Researcher: What surface does this 66-residue minibinder cover on its target, the CRISPR type III-B/RAMP module-associated protein Cmr5 from Cyanobacteriota?

Target: MTQPNDTQEEKGWQPYSLDYYAQEIVLKHRDKNNVLNESHKMRMAVAYGLERFWGEHLRLQRENLDKSQYWKDVWDKLAEILGDSEIILPNHNVTSNLPDKTPEEKRRKQADETKKIQAMAKAIWSMQLSEQRVALMVLTQFCDSLVWWTQRYKTKNN

Starting binder: MTEKEESIKELREQFKKAEEAVARGDKEEVADYKKIMLAILFAAKKTGSMSKEETLELMDRTAETN

The predicted pose of the binder on its target:
Amino acid sequence: MTQPNDTQEEKGWQPYSLDYYAQEIVLKHRDKNNVLNESHKMRMAVAYGLERFWGEHLRLQRENLDKSQYWKDVWDKLAEILGDSEIILPNHNVTSNLPDKTPEEKRRKQADETKKIQAMAKAIWSMQLSEQRVALMVLTQFCDSLVWWTQRYKTKNN
Amino acid sequence: MTEKEESIKELREQFKKAEEAVARGDKEEVADYKKIMLAILFAAKKTGSMSKEETLELMDRTAETN
């Protein structure tokens, strides 16, 4: 038995594989119109912090669902990666299950979603400062990878 | 030498290389060395050779390397 390769081989021996995960996400989105251009915006957005980065998928829901999903996929994967080291990146579901058939029901559903969004923001702000810095460093490197793979897979129709 | 001691030795070497890259102003090299440092730390945590507290401290120091 060689060096502790079992931790590496179980994951395809890529236990910290930002490039692998970035390629996977880029390939998922590469055929969607203008979606991969969001990689460069993500890379710039890390300068504004975790909450602003997370919030972009909410803003984009009203503009472009494919772009919104790309940002969400990145956050979801970041949470998974950090969780492997017991760094808990908040990733609450902010969608309400309340009915929305009547105007009154729609108002209650919107209030429920607002409460969930506020709880998510508070959770991010409450992270230990060192965990926030590590999360931002990982996110930055992840976004560098996303940009790199975007340049490899982007078509003229993106 | 334990798995922990081997990881710390390799981390020390990578920190030194990263600091030399900082002095040269080579941001791409700095990022590459930080990627290696993170890979060592995530692996050390996953295998249990380092605790969360130990790996978080060193990851934070990695983040401070600019």

Modeller: It covers a mostly helical patch and the adjoining loops. The target's Tyr16, Ile81, Val134, Met137 and Val138 offer nonpolar surface to binder helices 2 and 3, while its Asp19, Glu86, Glu131 and Arg133 offer charges. All structures and outcomes here are computed predictions, judged at the interface, rather than measurements. Each step alters the parent, meaning the best design so far.

Researcher: What does Ala43Pro do? This alanine in binder helix 2 has no consistent contact with the target.

Modeller: The design ranks far lower, and the prediction cannot place it reliably on the target. Proline lacks a backbone amide hydrogen and tends to kink helices, so it probably distorts one that carries much of the interface.

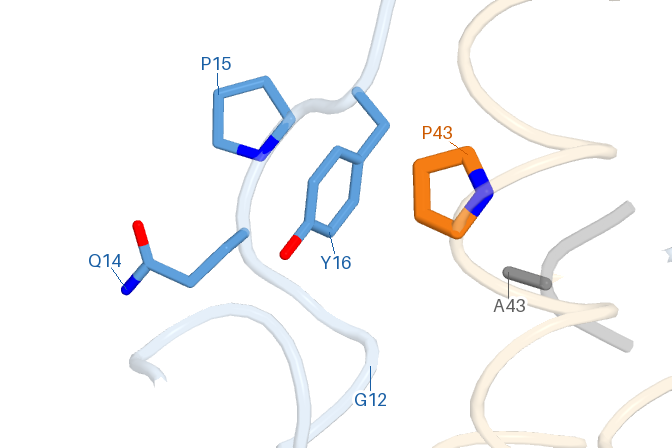
Ala43Pro, with the old side chain in gray, the new one in orange, and target Gly12, Gln14, Pro15 and Tyr16 in blue. The close-ups each come from a single predicted structure, whose polar contacts are dashed; the description keeps to bonds found in a majority of the models.

Researcher: And Ala39Ser, on the same helix, where the alanine rests against target Tyr16?

Modeller: The modelled interface improves, and this becomes the parent. Ser39 forms a hydrogen bond to the backbone of target Gln14. A hydroxyl may suit this loop because it adds a polar partner with little extra bulk.

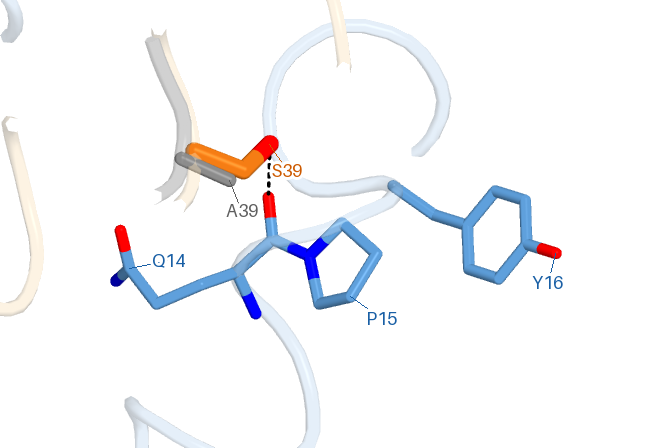
Ala39Ser with target Gln14, Pro15 and Tyr16.

Researcher: In binder helix 3, Glu64 only grazes target Arg133. How does Glu64Met fare?

Modeller: It comes out ahead in the prediction and is carried forward. Met64 lies against Arg133. Arginine has a hydrocarbon stem as well as a charged tip, and flexible methionine plausibly gains more from packing there than glutamate does from a loose attraction.

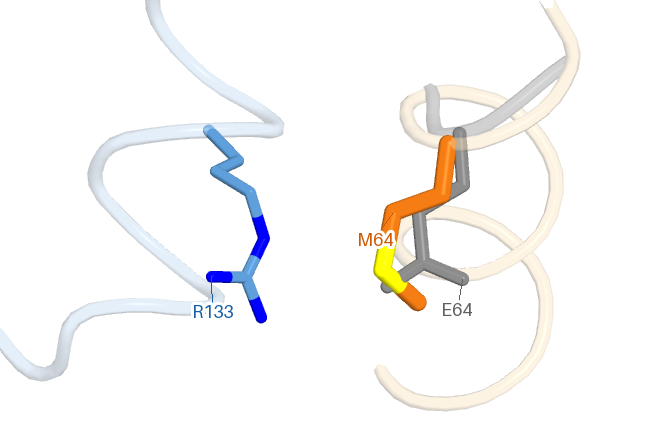
Glu64Met with target Arg133.

Researcher: Nearby, binder Asp60 touches target Ser130 and forms a salt bridge with Arg133. What follows from Asp60Arg?

Modeller: The modelled interface deteriorates sharply, and no dependable bound arrangement emerges. The likely cause is the charge reversal, which removes the salt bridge and sets a positive group beside the target's arginine.

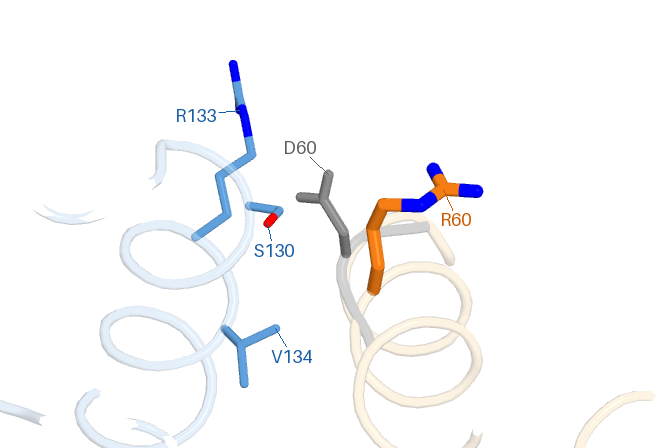
Asp60Arg with target Ser130, Arg133 and Val134.

Researcher: What about Thr47Asp, at a binder helix 2 position with no regular partner on the target?

Modeller: The ranking is essentially unchanged, so the parent keeps threonine. Aspartate finds no lasting partner either. Binder Leu38 and Phe42 pick up contact with target Tyr16, but to no evident advantage.

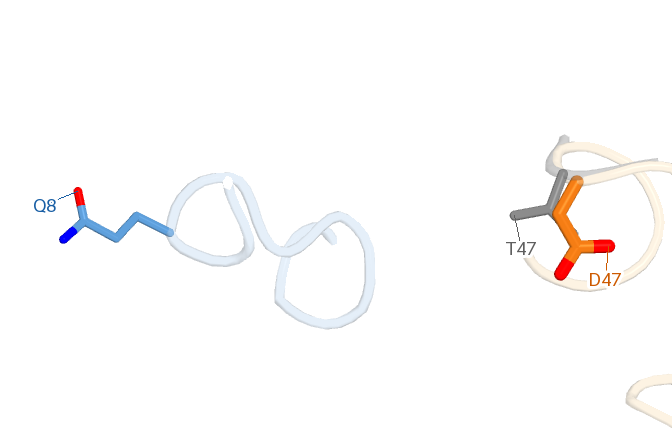
Thr47Asp with target Gln8.

Researcher: In this parent, Lys35 of helix 2 leans on target Gln141. How does Lys35Arg compare?

Modeller: It comes out about level and is not kept. Arginine also leans on Gln141, and binder Phe42 gains contact with target Tyr16. The two long, positive side chains appear to do much the same job.

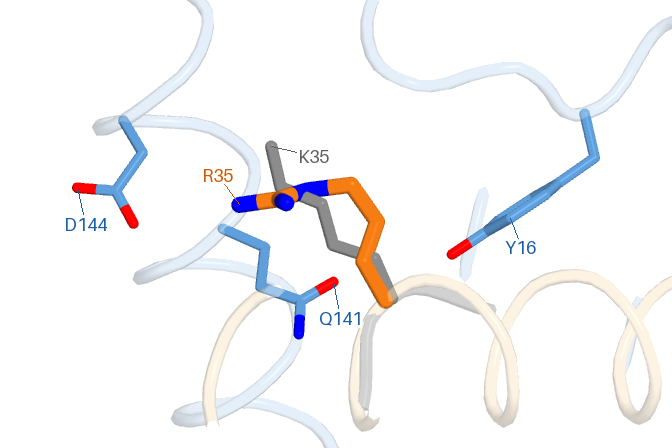
Lys35Arg with target Tyr16, Gln141 and Asp144.

Researcher: The next step is Thr62Ala in binder helix 3, where threonine sits against target Met137. What happens?

Modeller: The design ranks higher and becomes the parent. Ala62 still meets Met137, and binder Lys34 now reaches it too. A smaller, nonpolar side chain may let both helices settle around the methionine, and alanine also favors a helix more than threonine does.

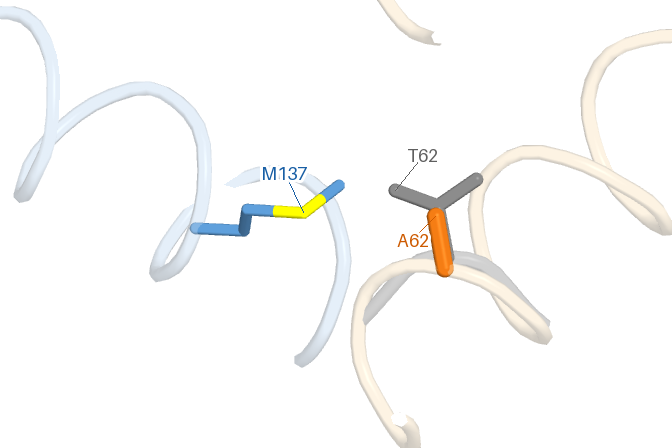
Thr62Ala with target Met137.

Researcher: Binder Lys35 now shows a salt bridge to target Asp19, as it does in the starting design, besides touching Gln141. What does Lys35Ile do?

Modeller: The modelled interface holds about steady, and lysine stays. Isoleucine keeps the Gln141 contact but cannot form the salt bridge. That suggests the charge pair contributes little, consistent with its coming and going between parents.

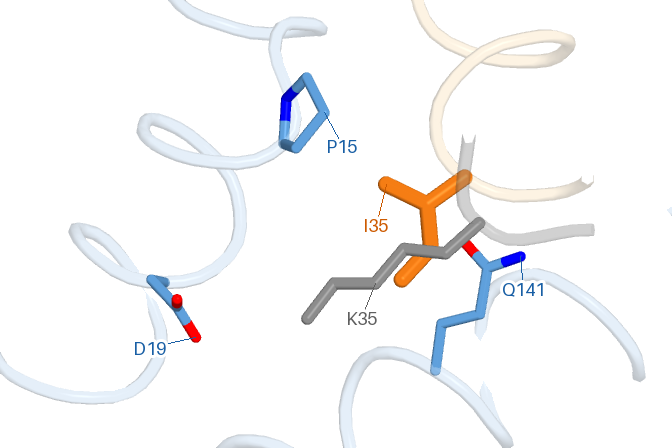
Lys35Ile with target Pro15, Asp19 and Gln141.

Researcher: And Met59Val? This methionine in binder helix 3 lies against target Val134.

Modeller: It falls far behind in the prediction, with no trustworthy placement on the target. Valine is also nonpolar, but it is shorter and branches next to the backbone. It probably cannot span the gap to Val134, and may weaken the helix too.

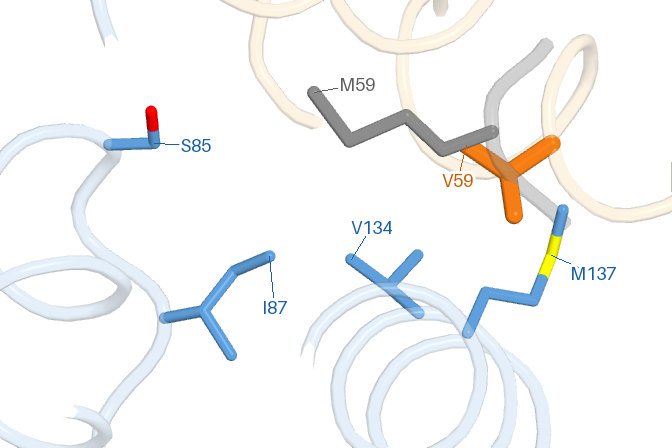
Met59Val with target Ser85, Ile87, Val134 and Met137.

Researcher: Thr47Asp comes up again, now on the parent carrying Ala62, with the threonine still lacking a stable target contact. What is the result?

Modeller: It again ranks about the same and is left out. Aspartate makes no persistent contact, so this position seems to lie outside the working interface.

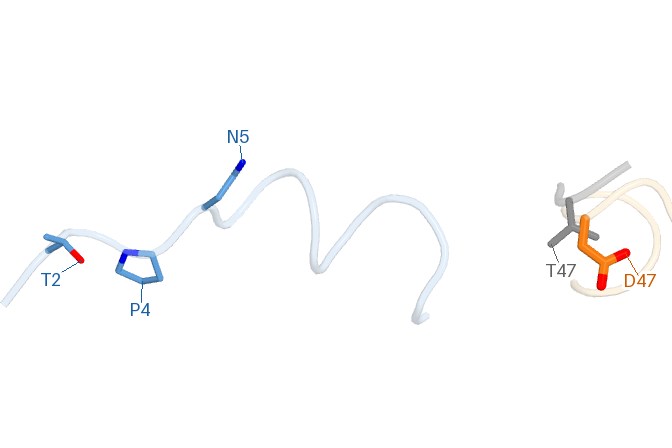
Thr47Asp with target Thr2, Pro4 and Asn5.

Researcher: Lys52, in binder helix 3, rests on target Glu86, hydrogen bonds to its backbone and forms a salt bridge with Glu131. What about Lys52Gln?

Modeller: The design ranks lower. Glutamine merely brushes target Ser85, Glu86, Ile87 and Glu131. Being shorter and neutral, it apparently cannot link the loop backbone to the acidic helix residue as lysine does.

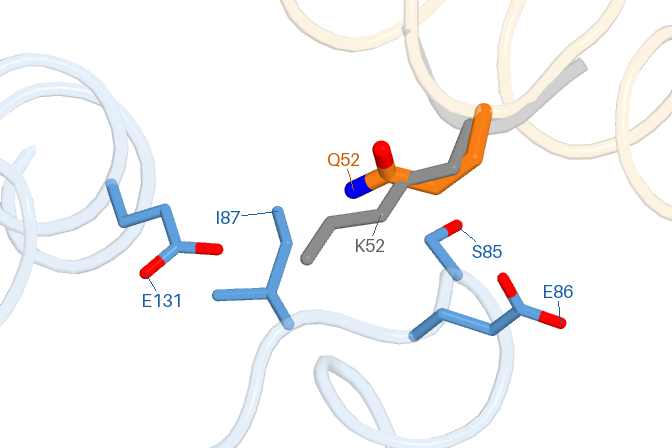
Lys52Gln with target Ser85, Glu86, Ile87 and Glu131.

Researcher: How does Lys46Arg go, given that this lysine in binder helix 2 touches target Asp6?

Modeller: It roughly ties with the parent, which is retained. Arginine contacts target Gln14 instead, perhaps trading one peripheral contact for another of similar worth.

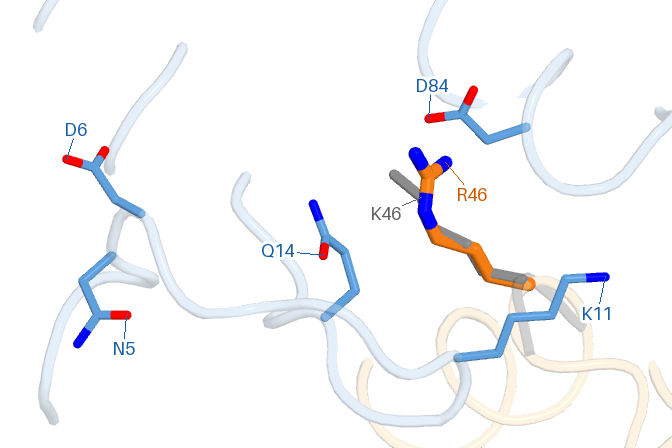
Lys46Arg with target Asn5, Asp6, Lys11, Gln14 and Asp84.

Researcher: Binder Ala63, in helix 3, is tucked against target Arg133 and Met137. What is the effect of Ala63Gly?

Modeller: The design ranks much lower, and its position on the target becomes uncertain. Glycine removes the methyl group that meets those residues and makes the backbone more flexible. Either could account for the drop.

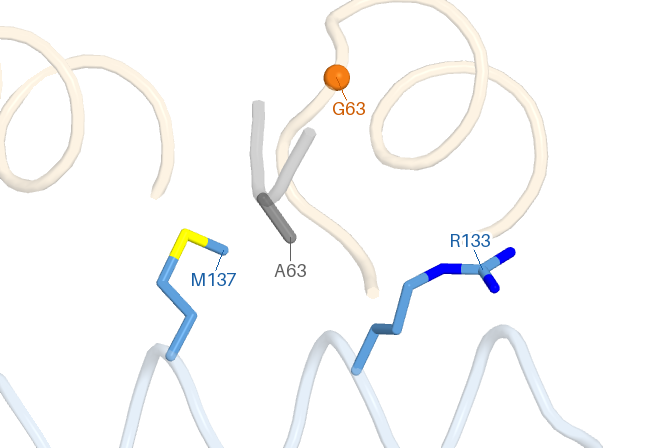
Ala63Gly, with the variant laid onto the parent's pose, beside target Arg133 and Met137.

Researcher: On the same helix, Leu56 contacts target Ser130 and Glu131. What does the replacement Leu56Trp bring?

Modeller: The modelled interface deteriorates greatly. Tryptophan lies against target Glu86 and Ile87 instead, and hydrogen bonds to the backbone of Ser85. Binder Lys52 gains a salt bridge to Glu86 but loses its backbone hydrogen bond and its bridge to Glu131. The large ring seems to disrupt an arrangement worth more than the new contacts.

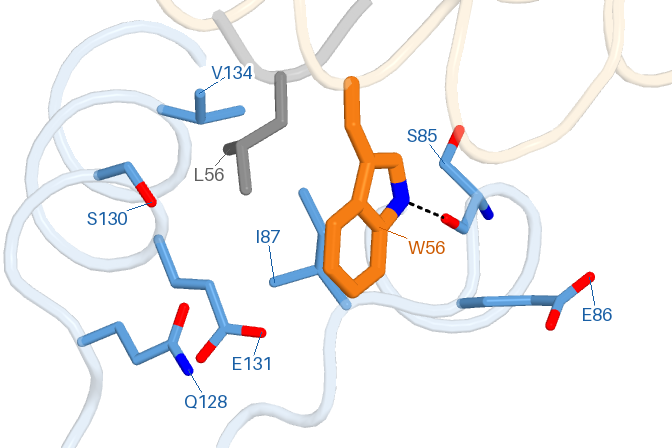
Leu56Trp with target Ser85, Glu86, Ile87, Gln128, Ser130, Glu131 and Val134.

Researcher: What about Met64Ile, where the binder's methionine lies along target Arg133?

Modeller: It comes out far behind. Isoleucine hardly reaches Arg133, and binder Lys35 loses its contact with target Gln141. Since glutamate also makes little contact here, the position probably needs both reach and nonpolar character.

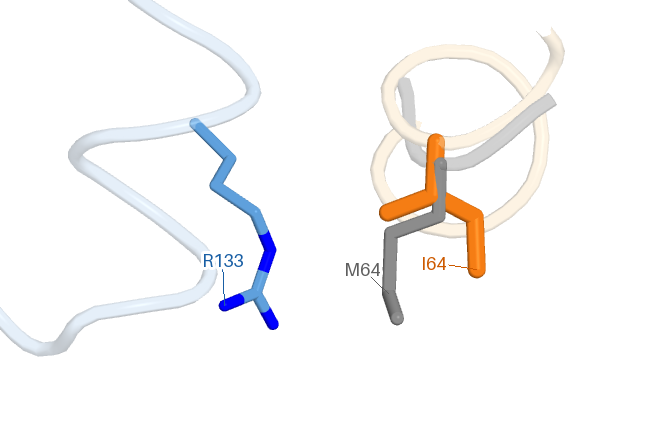
Met64Ile with target Arg133.

Researcher: In the current parent, binder Ser39 only skims target Pro15 and Tyr16. How does Ser39Trp turn out?

Modeller: It ranks far below the parent. Tryptophan presses against target Trp13, Tyr16 and Ser17, and binder Lys46 also meets Tyr16. However, binder Lys35 loses target Gln141, and binder Leu56 loses target Ser130. The added bulk may shift the binder away from its seat on the target's helices.

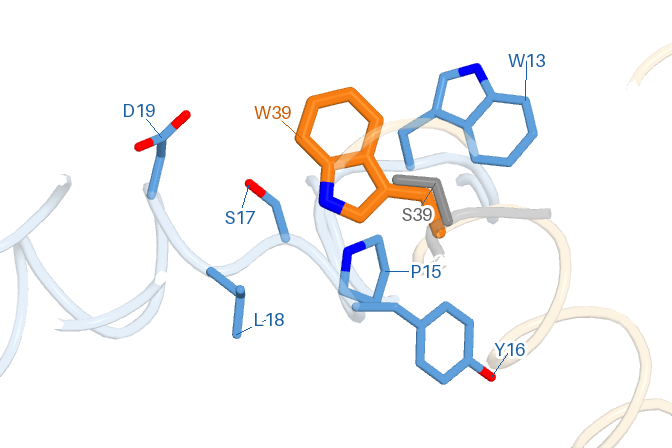
Ser39Trp with target Trp13, Pro15, Tyr16, Ser17, Leu18 and Asp19.

Researcher: Which design is best overall?

Modeller: The one carrying Ala39Ser+Thr62Ala+Glu64Met. It ranks far higher than the start, and its interface is predicted with confidence, though whether it really binds is unknown.

Final binder: MTEKEESIKELREQFKKAEEAVARGDKEEVADYKKIMLSILFAAKKTGSMSKEETLELMDRAAMTN

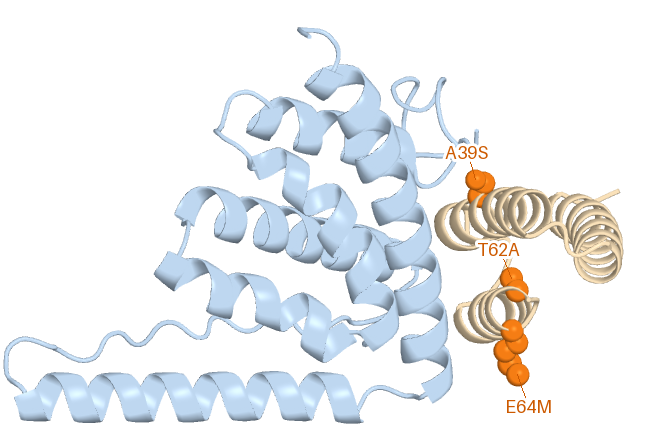
The whole final complex, with the target in pale blue, the binder in pale orange and the side chains of Ala39Ser+Thr62Ala+Glu64Met as orange spheres.

Researcher: So what does this target want from a binder?

Modeller: The predictions favor a closely fitted helix 3 along the target's Ser130 to Met137 stretch. That means long, flexible, nonpolar side chains at binder positions 59 and 64, against target Val134 and Arg133 respectively, alanines at 62 and 63 against target Met137, and a medium-sized leucine at 56. They also favor matched charges, with binder Lys52 facing target Glu86 and Glu131, and binder Asp60 facing target Arg133.

On helix 2, a small polar residue does best of those tried at 39, although its hydrogen bond does not persist. Binder Phe42 covers target Ile81, Ser85 and Val138, binder Lys34 and Leu38 meet target Met137, and binder Lys45 pairs with target Glu86, but no replacement tests their importance. Binder positions 35, 46 and 47 accept the replacements tried without gain.

The predictions disfavor proline at binder position 43, glycine at 63, tryptophan at 39 or 56, shorter branched side chains at 59 or 64, and removing the charge at 52 or reversing it at 60.